The target is a bacterial acyl-CoA thioesterase.

Its sequence: MGALTNTRRVRIEWGDCDPMGIVFFPRYLAMFDASTHYLFERALGLNKYRAMQAYDFAGMPLVDVRARFLLPSRFGDDVDIESNIGEFRRSSFVVEHRLRKGDALAVECFETRVWIRRNPDQPNEMQSQPVPDDVKAKFEVS

Our starting minibinder: GSITIRLTIENLGEVDDDGRSLYPATFRIYRNDDGVATLIPRVTIIVNSLDSVREMSEYLIRKHGADEFIDEN

The two are predicted to dock like this:
Amino acid sequence: MGALTNTRRVRIEWGDCDPMGIVFFPRYLAMFDASTHYLFERALGLNKYRAMQAYDFAGMPLVDVRARFLLPSRFGDDVDIESNIGEFRRSSFVVEHRLRKGDALAVECFETRVWIRRNPDQPNEMQSQPVPDDVKAKFEVS
Amino acid sequence: GSITIRLTIENLGEVDDDGRSLYPATFRIYRNDDGVATLIPRVTIIVNSLDSVREMSEYLIRKHGADEFIDEN
């Protein structure tokens, strides 16, 4: 039994780079945010909008990001971003991302996110809640 | 409210594969509303260059419209 993993190939485009063609470093965080949503889409079989309607949650905002930058990426590179849930806690969870250039690990990232529902009586309030067991089960592979 | 970013850099003695020092740089981002400070996400990058820390600092300052940046090192 293991953790469901999603891999997506990303081509580094000019809009991702500084004038020297090196990835503008914070762009990696946007790539990982996208990969978290693709991982959930794979697990739940629904796009983000429909998943929010089908499950009792309004979002999964970040509360912590830790990223280790080992190798630079350049315009025209193809990178593979591999993502999985590393841990479910009471109402938070950790998403692990590995960005690889071929077999070389270039960036390692850990996102801590909370599972949120919007308070229907006070729509501007967000409340954390435990990730439902049926959601958690979707991230396991036998 | 006003935005404050606090930077802390630690040298834990870790090195990359080329023997260069790794620096964990943590940015704590706070929104201050009527005397109440709320932590937005904490961001930690582990890099082998202090230029990378500067680049992330400038990005976060611009992204959040920071009113105050405090380098605690």
């Amino acid at each position: 039994m293991g953790a469901l993993t999603n891999t997506r190939r990303v081509r580094i485009e000019w809009g991702d780079c500084d004038p020297m063609g090196i990835v503008f470093f914070p762009r990696y965080l946007a790539m990982f945010d996208a990969s978290t949503h693709y991982l959930f889409e794979r697990a739940l079989g629904l796009n983000k909008y429909r998943a929010m309607q089908a499950y009792d949650f309004a979002g999964m905002p970040l509360v912590d990001v830790r990223a280790r930058f080992l190798l630079p990426s350049r315009f025209g590179d193809d990178v593979d971003i591999e993502s999985n849930i590393g841990e479910f806690r009471r109402s938070s969870f950790v998403v692990e991302h590995r960005l690889r250039k071929g077999d070389a690990l270039a960036v390692e990232c850990f996102e801590t996110r909370v599972w949120i529902r919007r308070n229907p009586d006070q729509p501007n309030e967000m409340q954390s809640q435990p990730v439902p067991d049926d959601v958690k089960a979707k991230f396991e592979v036998s | 409210g006003s935005i404050t970013i606090r930077l802390t850099i630690e040298n834990l003695g870790e090195v990359d594969d080329d023997g260069r020092s790794l620096y964990p740089a943590t940015f704590r981002i706070y929104r201050n509303d009527d005397g109440v400070a709320t932590l937005i996400p904490r961001v930690t990058i582990i890099v082998n260059s202090l230029d990378s820390v500067r680049e992330m600092s400038e990005y976060l300052i611009r992204k959040h419209g920071a009113d105050e940046f405090i380098d605690e090192n």

Every structure and binding effect we discuss is predicted by computer, and none is measured.

We begin with E55D, in the binder's helix, where the glutamate rests against target F24. This mutant should bind about as avidly as its parent, the starting design. The aspartate touches both F24 and F25 of the target, so a shorter acid seems to serve equally well. We keep the parent.

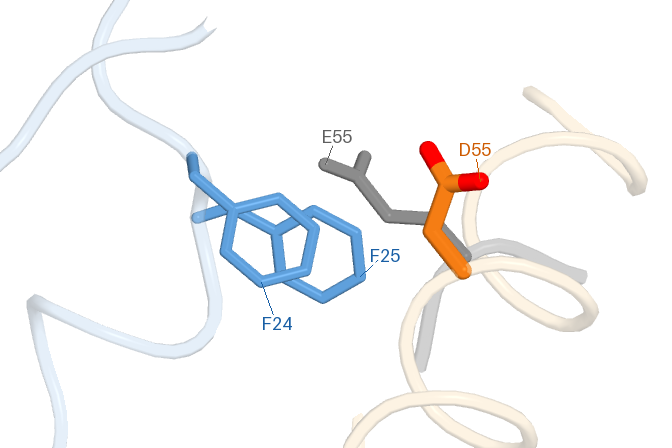
Binder mutation E55D beside target F24 and F25, with the old side chain in gray, the new one in orange and target residues in blue. Only one of the repeated predictions is pictured each time, with dashes for its possible hydrogen bonds; the text counts only contacts that most of the models share.

Next is R42Y, on the binder's third strand. The arginine makes backbone hydrogen bonds to target V63 and V65, while its side chain lies against target D64 and forms a salt bridge with it. The predicted call is that binding falls sharply. No reliable bound structure emerges, so we cannot inspect new contacts. Plausibly, a bulky neutral ring is a poor substitute for a flexible positive charge beside that aspartate.

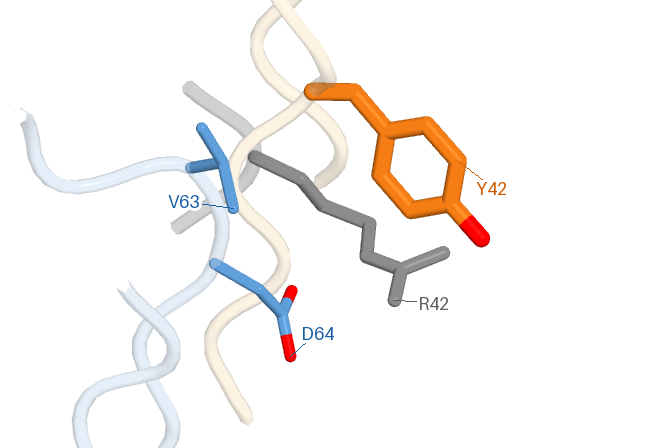
Binder mutation R42Y, shown with target V63 and D64.

One position back, we have P41L. The proline sits against target L62 and V63. Here the mutation raises predicted binding by a wide margin, and this mutant becomes the parent. Leucine keeps both contacts and adds target D64. Elsewhere, binder M56 picks up target L29, and binder Y59 leaves target F24. Leucine probably offers more hydrophobic surface, and it also frees the strand from proline's restricted backbone geometry.

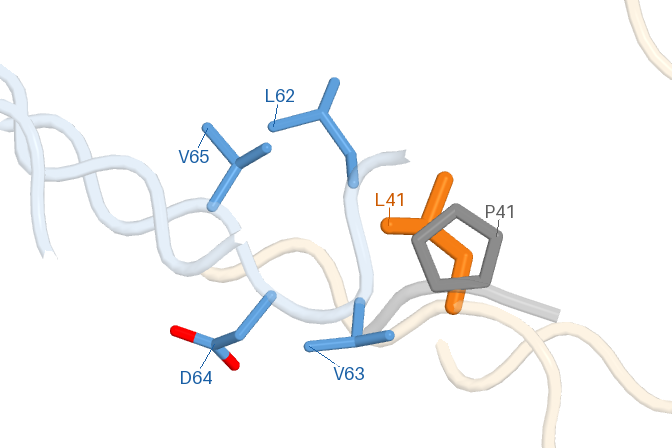
Binder mutation P41L alongside target L62, V63, D64 and V65.

Now take two mutations together, D17K and S52H. Binder D17 lies in a loop with no lasting target contact, and binder S52, in the helix, touches target F25. The double mutant should bind more avidly than the parent, so both mutations go forward. Histidine still meets target F25, while the lysine finds no steady partner. Packing between rings could help, as could the change in overall charge, but we cannot assign the credit.

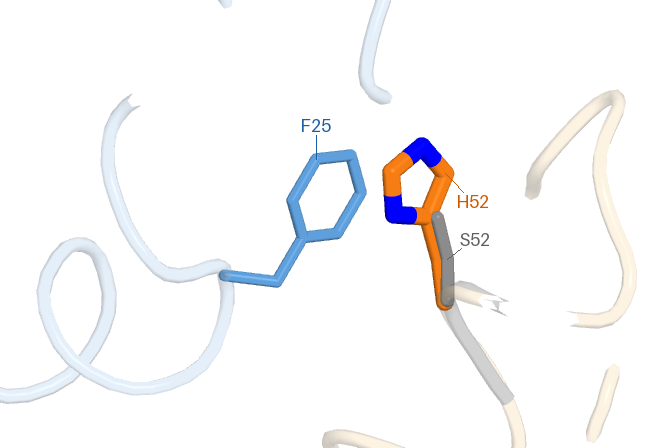
Binder mutation S52H next to target F25.

Back on the third strand, consider T44G. The threonine hydrogen-bonds through its backbone to target V65 and A67, and leans on target R66. The prediction is reduced binding. Glycine preserves the hydrogen bonds but gives up the contact with that arginine. It also makes the backbone more flexible, which likely costs something in a strand that has to line up with the target's.

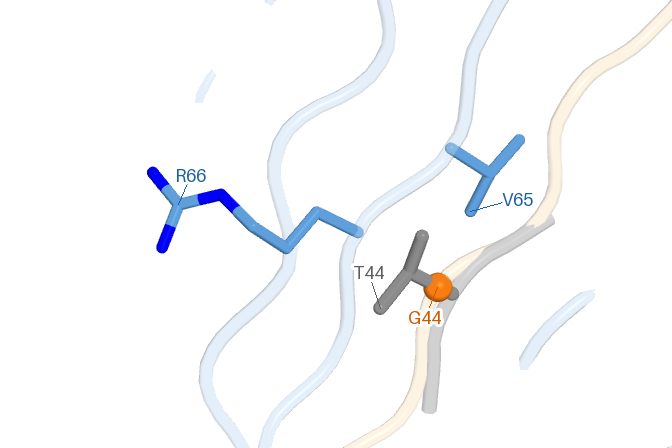
Binder mutation T44G, with target V65 and R66.

What about T44W, which puts a large ring system where that same threonine meets target R66? Here modelled binding drops steeply. Tryptophan retains the backbone bonds and the contact with target R66, but binder R42 now sits close to that arginine, positive against positive. The repulsion may contribute, and the site may simply prefer a compact, beta-branched residue, a shape well suited to strands.

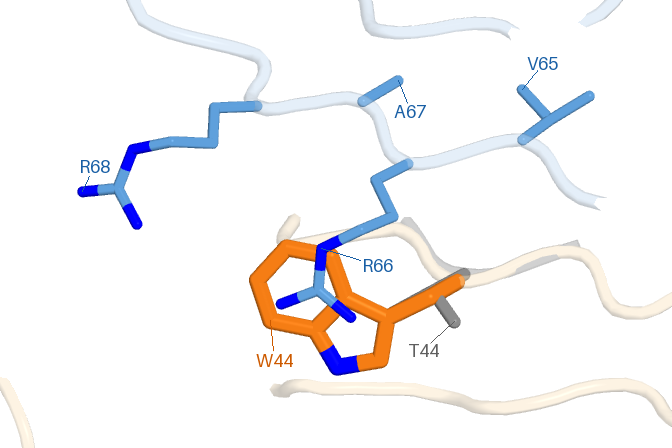
Binder mutation T44W opposite target V65, R66, A67 and R68.

Its neighbor is next, with I45V trimming a strand isoleucine that contacts target F69. We expect this mutant to bind about as well as the parent. Valine still reaches that phenylalanine, and binder E55 gains a hydrogen bond to the backbone of target F25. The missing methyl group appears to matter little, and the parent stays.

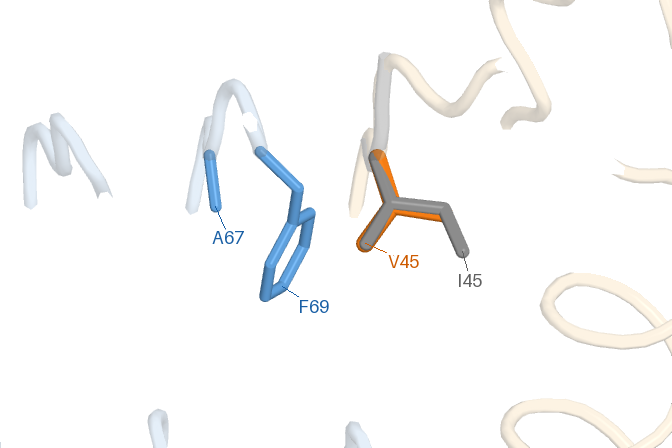
Binder mutation I45V near target A67 and F69.

On the same strand we look at V43W, where the valine only grazes target L29 and V65. The call from the prediction is much weaker binding. Tryptophan makes fuller contact with both residues, so the contacts alone do not explain the result. Perhaps there is too little room for so large a ring without straining the paired strands.

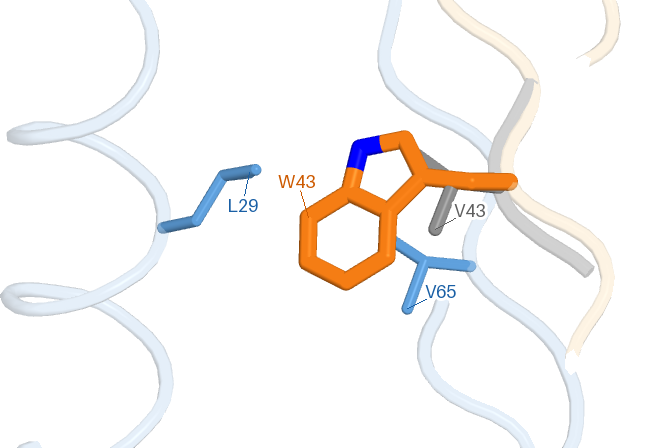
Binder mutation V43W, shown with target L29 and V65.

We move to the binder's second strand for P24E. This proline has no consistent contact with the target. Here predicted binding rises, and we have a new parent. The glutamate forms a salt bridge with target R66, and binder E55 gains a hydrogen bond to the backbone of target F25. Pairing the charges is a likely reason, although taking a proline out of a strand may help too.

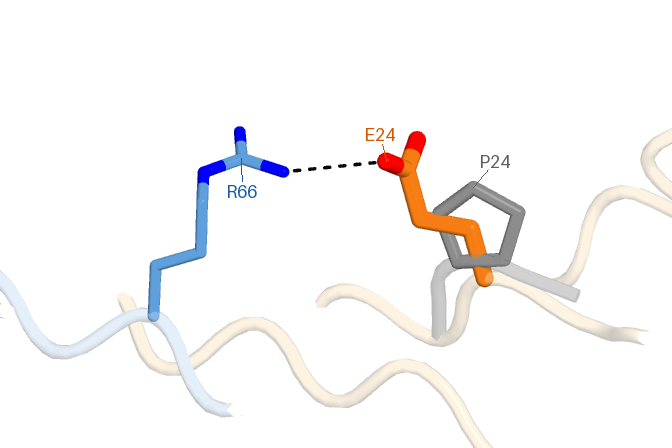
Binder mutation P24E and target R66.

With I45E, we put an acid in place of the third-strand isoleucine lying against target F69. The mutant should hold the target about as avidly as the parent does. Glutamate still touches the ring, presumably through its methylene groups, while binder E55 loses its bond to target F25. The position looks tolerant of quite different chemistry, and we retain isoleucine.

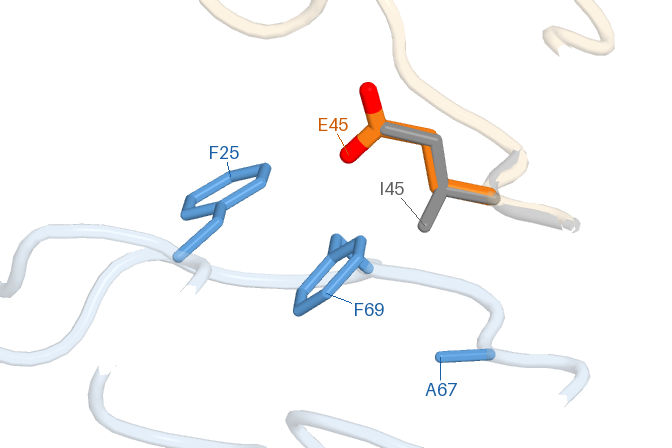
Binder mutation I45E with target F25, A67 and F69.

Then comes T44Y, again replacing the threonine that pairs with target V65 and A67 and rests on target R66. Our predicted verdict is a large loss of binding. Tyrosine keeps those contacts and adds target D64, and binder V43 settles against target V65. Nothing in those contacts accounts for the loss. Taken with glycine and tryptophan, though, it suggests that threonine's modest, branched shape is what fits.

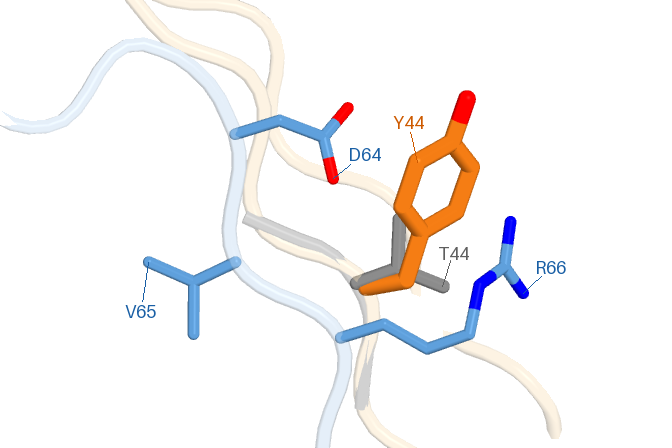
Binder mutation T44Y across from target D64, V65 and R66.

R42K exchanges one positive residue for another, at the strand position that forms a salt bridge with target D64. Here computed binding holds roughly steady, and the parent is unchanged. Lysine preserves the bridge, the packing and the backbone bonds to target V63 and V65, though binder E55 loses its bond to target F25. Set beside the tyrosine mutant at this position, that points to a flexible positive side chain as the useful feature.

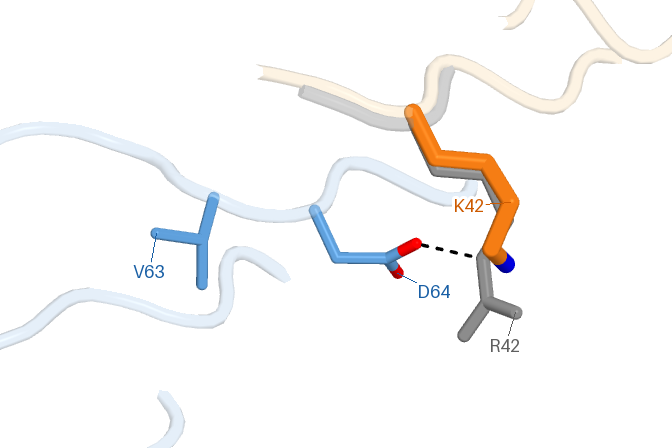
Binder mutation R42K beside target V63 and D64.

We return to the helix for E55Y. In this parent, the glutamate touches target F24, hydrogen-bonds to the backbone of target F25 and sits near the like charge of target D18. The mutant should bind less avidly than the parent. Tyrosine removes the charge conflict but keeps only the contact with target F24. The hydrogen bond has come and gone in other mutants with little effect, so the ring's bulk or the loss of the acid may matter more.

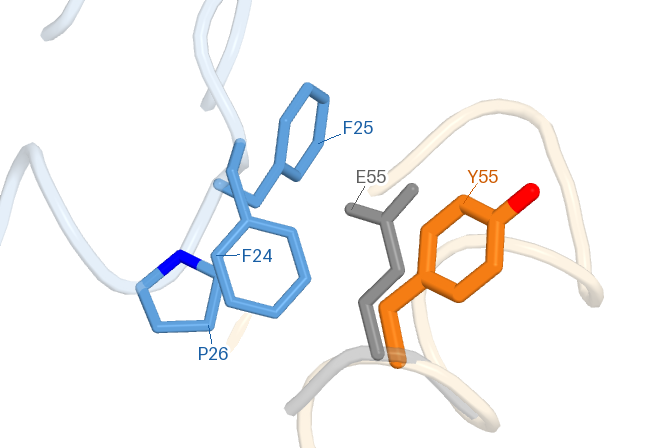
Binder mutation E55Y near target F24, F25 and P26.

A turn away along the helix, H52A cuts back the histidine that lies on target F25. The prediction calls this essentially neutral for binding. Alanine still touches that phenylalanine, so the histidine ring seems dispensable, which cautions us against crediting it for the earlier double mutant's gain. Histidine remains in the parent.

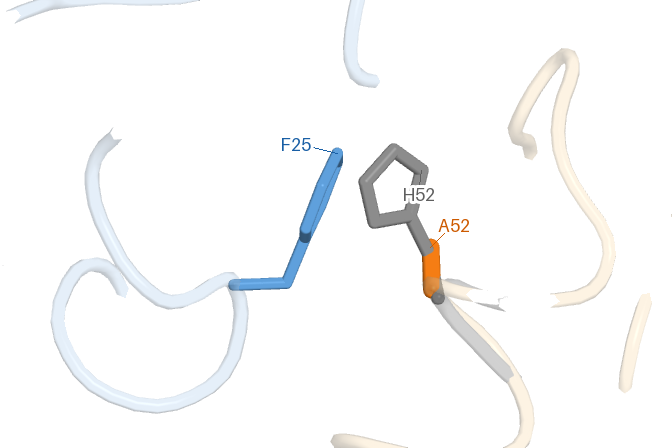
Binder mutation H52A, shown with target F25.

Now we pair L41A with I46W, both on the third strand. The leucine contacts target L62, V63 and D64, while the isoleucine touches target R68 and makes backbone bonds to target A67 and F69. Here the pair lowers predicted binding. Alanine reaches only target V63. Tryptophan keeps the backbone bonds and spreads over target R66, A67 and R68. Meanwhile, target R66 loses its salt bridge with binder E24 and its contact with binder T44, and binder R42 stops packing against target D64, though binder V43 gains target V65. Either the shrunken side chain or crowding by the ring could be responsible.

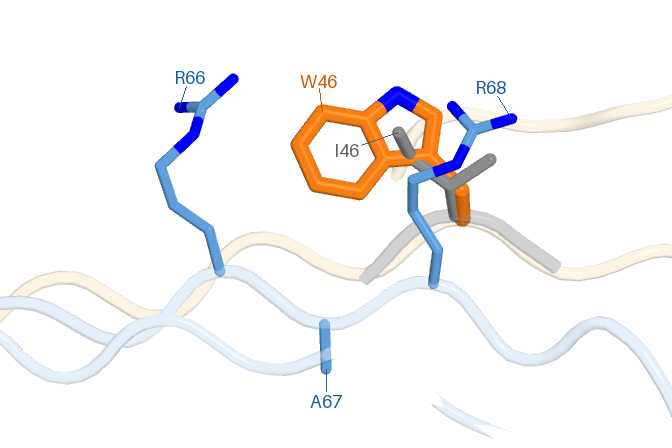
Binder mutation I46W alongside target R66, A67 and R68.

Another pair combines V43L on the strand with M56Q in the helix. The valine just brushes target L29 and V65, and the methionine nestles against target F25, P26 and L29. This mutant is expected to bind less tightly than the parent. Leucine packs more closely on the valine's two neighbors, whereas glutamine hardly reaches the methionine's partners. A polar amide probably suits that hydrophobic patch poorly, but extra bulk at binder position 43 could also be at fault.

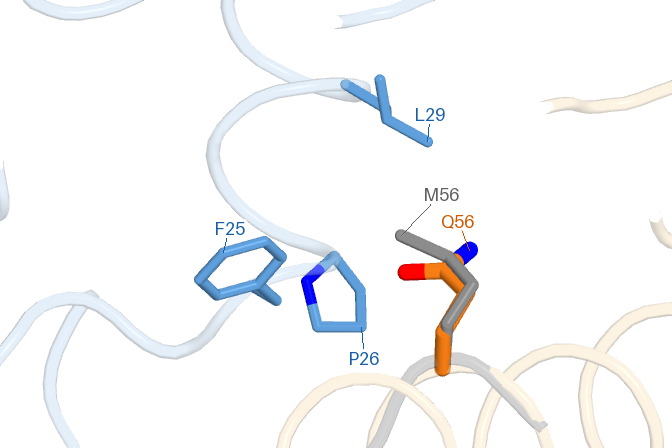
Binder mutation M56Q with target F25, P26 and L29.

Further along the helix, Y59F removes the hydroxyl from a tyrosine resting on target P26. The predicted call is no real change in binding. Phenylalanine makes the same contact, suggesting that the ring does the work, and we stay with the parent.

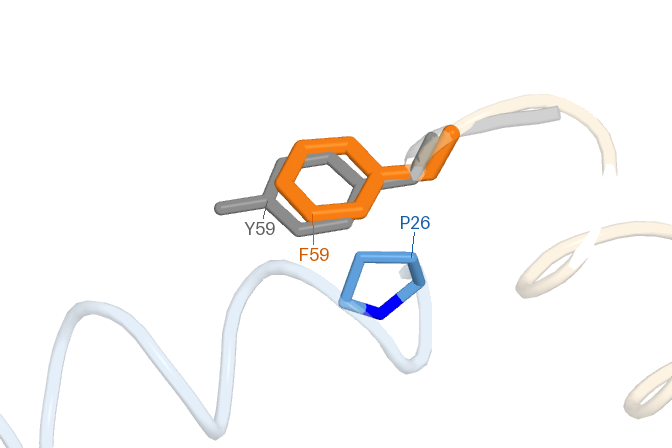
Binder mutation Y59F next to target P26.

That leaves the design carrying D17K, P24E, P41L and S52H as the best of the series, predicted to bind far better than the start and with a confidently modelled interface.

Its sequence: GSITIRLTIENLGEVDKDGRSLYEATFRIYRNDDGVATLILRVTIIVNSLDHVREMSEYLIRKHGADEFIDEN

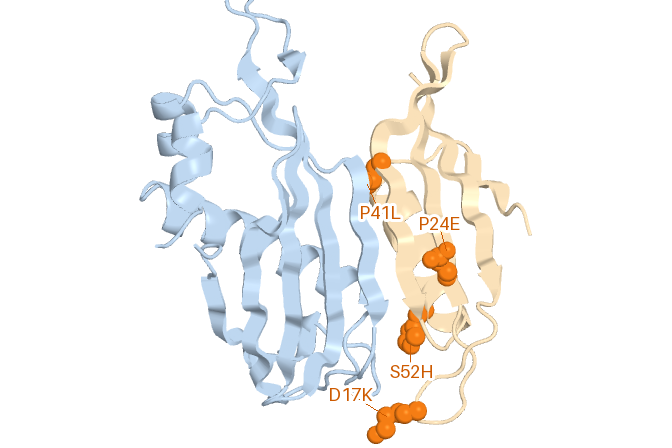
The whole final complex, with the target in pale blue, the binder in pale orange and side chains that differ from the start as orange spheres.

So what does this target want? The predictions favor a binder strand that pairs with the target's own, through backbone hydrogen bonds from binder positions 42, 44 and 46 to target V63, V65, A67 and F69. Along that binder strand, they favor leucine over proline at 41, arginine or lysine at 42 to meet target D64, and a compact threonine at 44. They also favor glutamate at binder position 24, within reach of target R66.

The binder's helix covers the hydrophobic patch formed by target F24, F25, P26 and L29. There the best-ranked designs have an acid at binder position 55, methionine at 56 and an aromatic ring at 59. The case for binder M56, like that for binder I46, rests on a double mutant. Binder positions 45 and 52 look more forgiving.

On the binder's side, the predictions argue against glycine at 44 and against the large aromatic residues tried at 42, 43, 44 and 55. Along the paired strand, they favor matched charges and side chains that fit, even where a bigger residue would touch more of the target.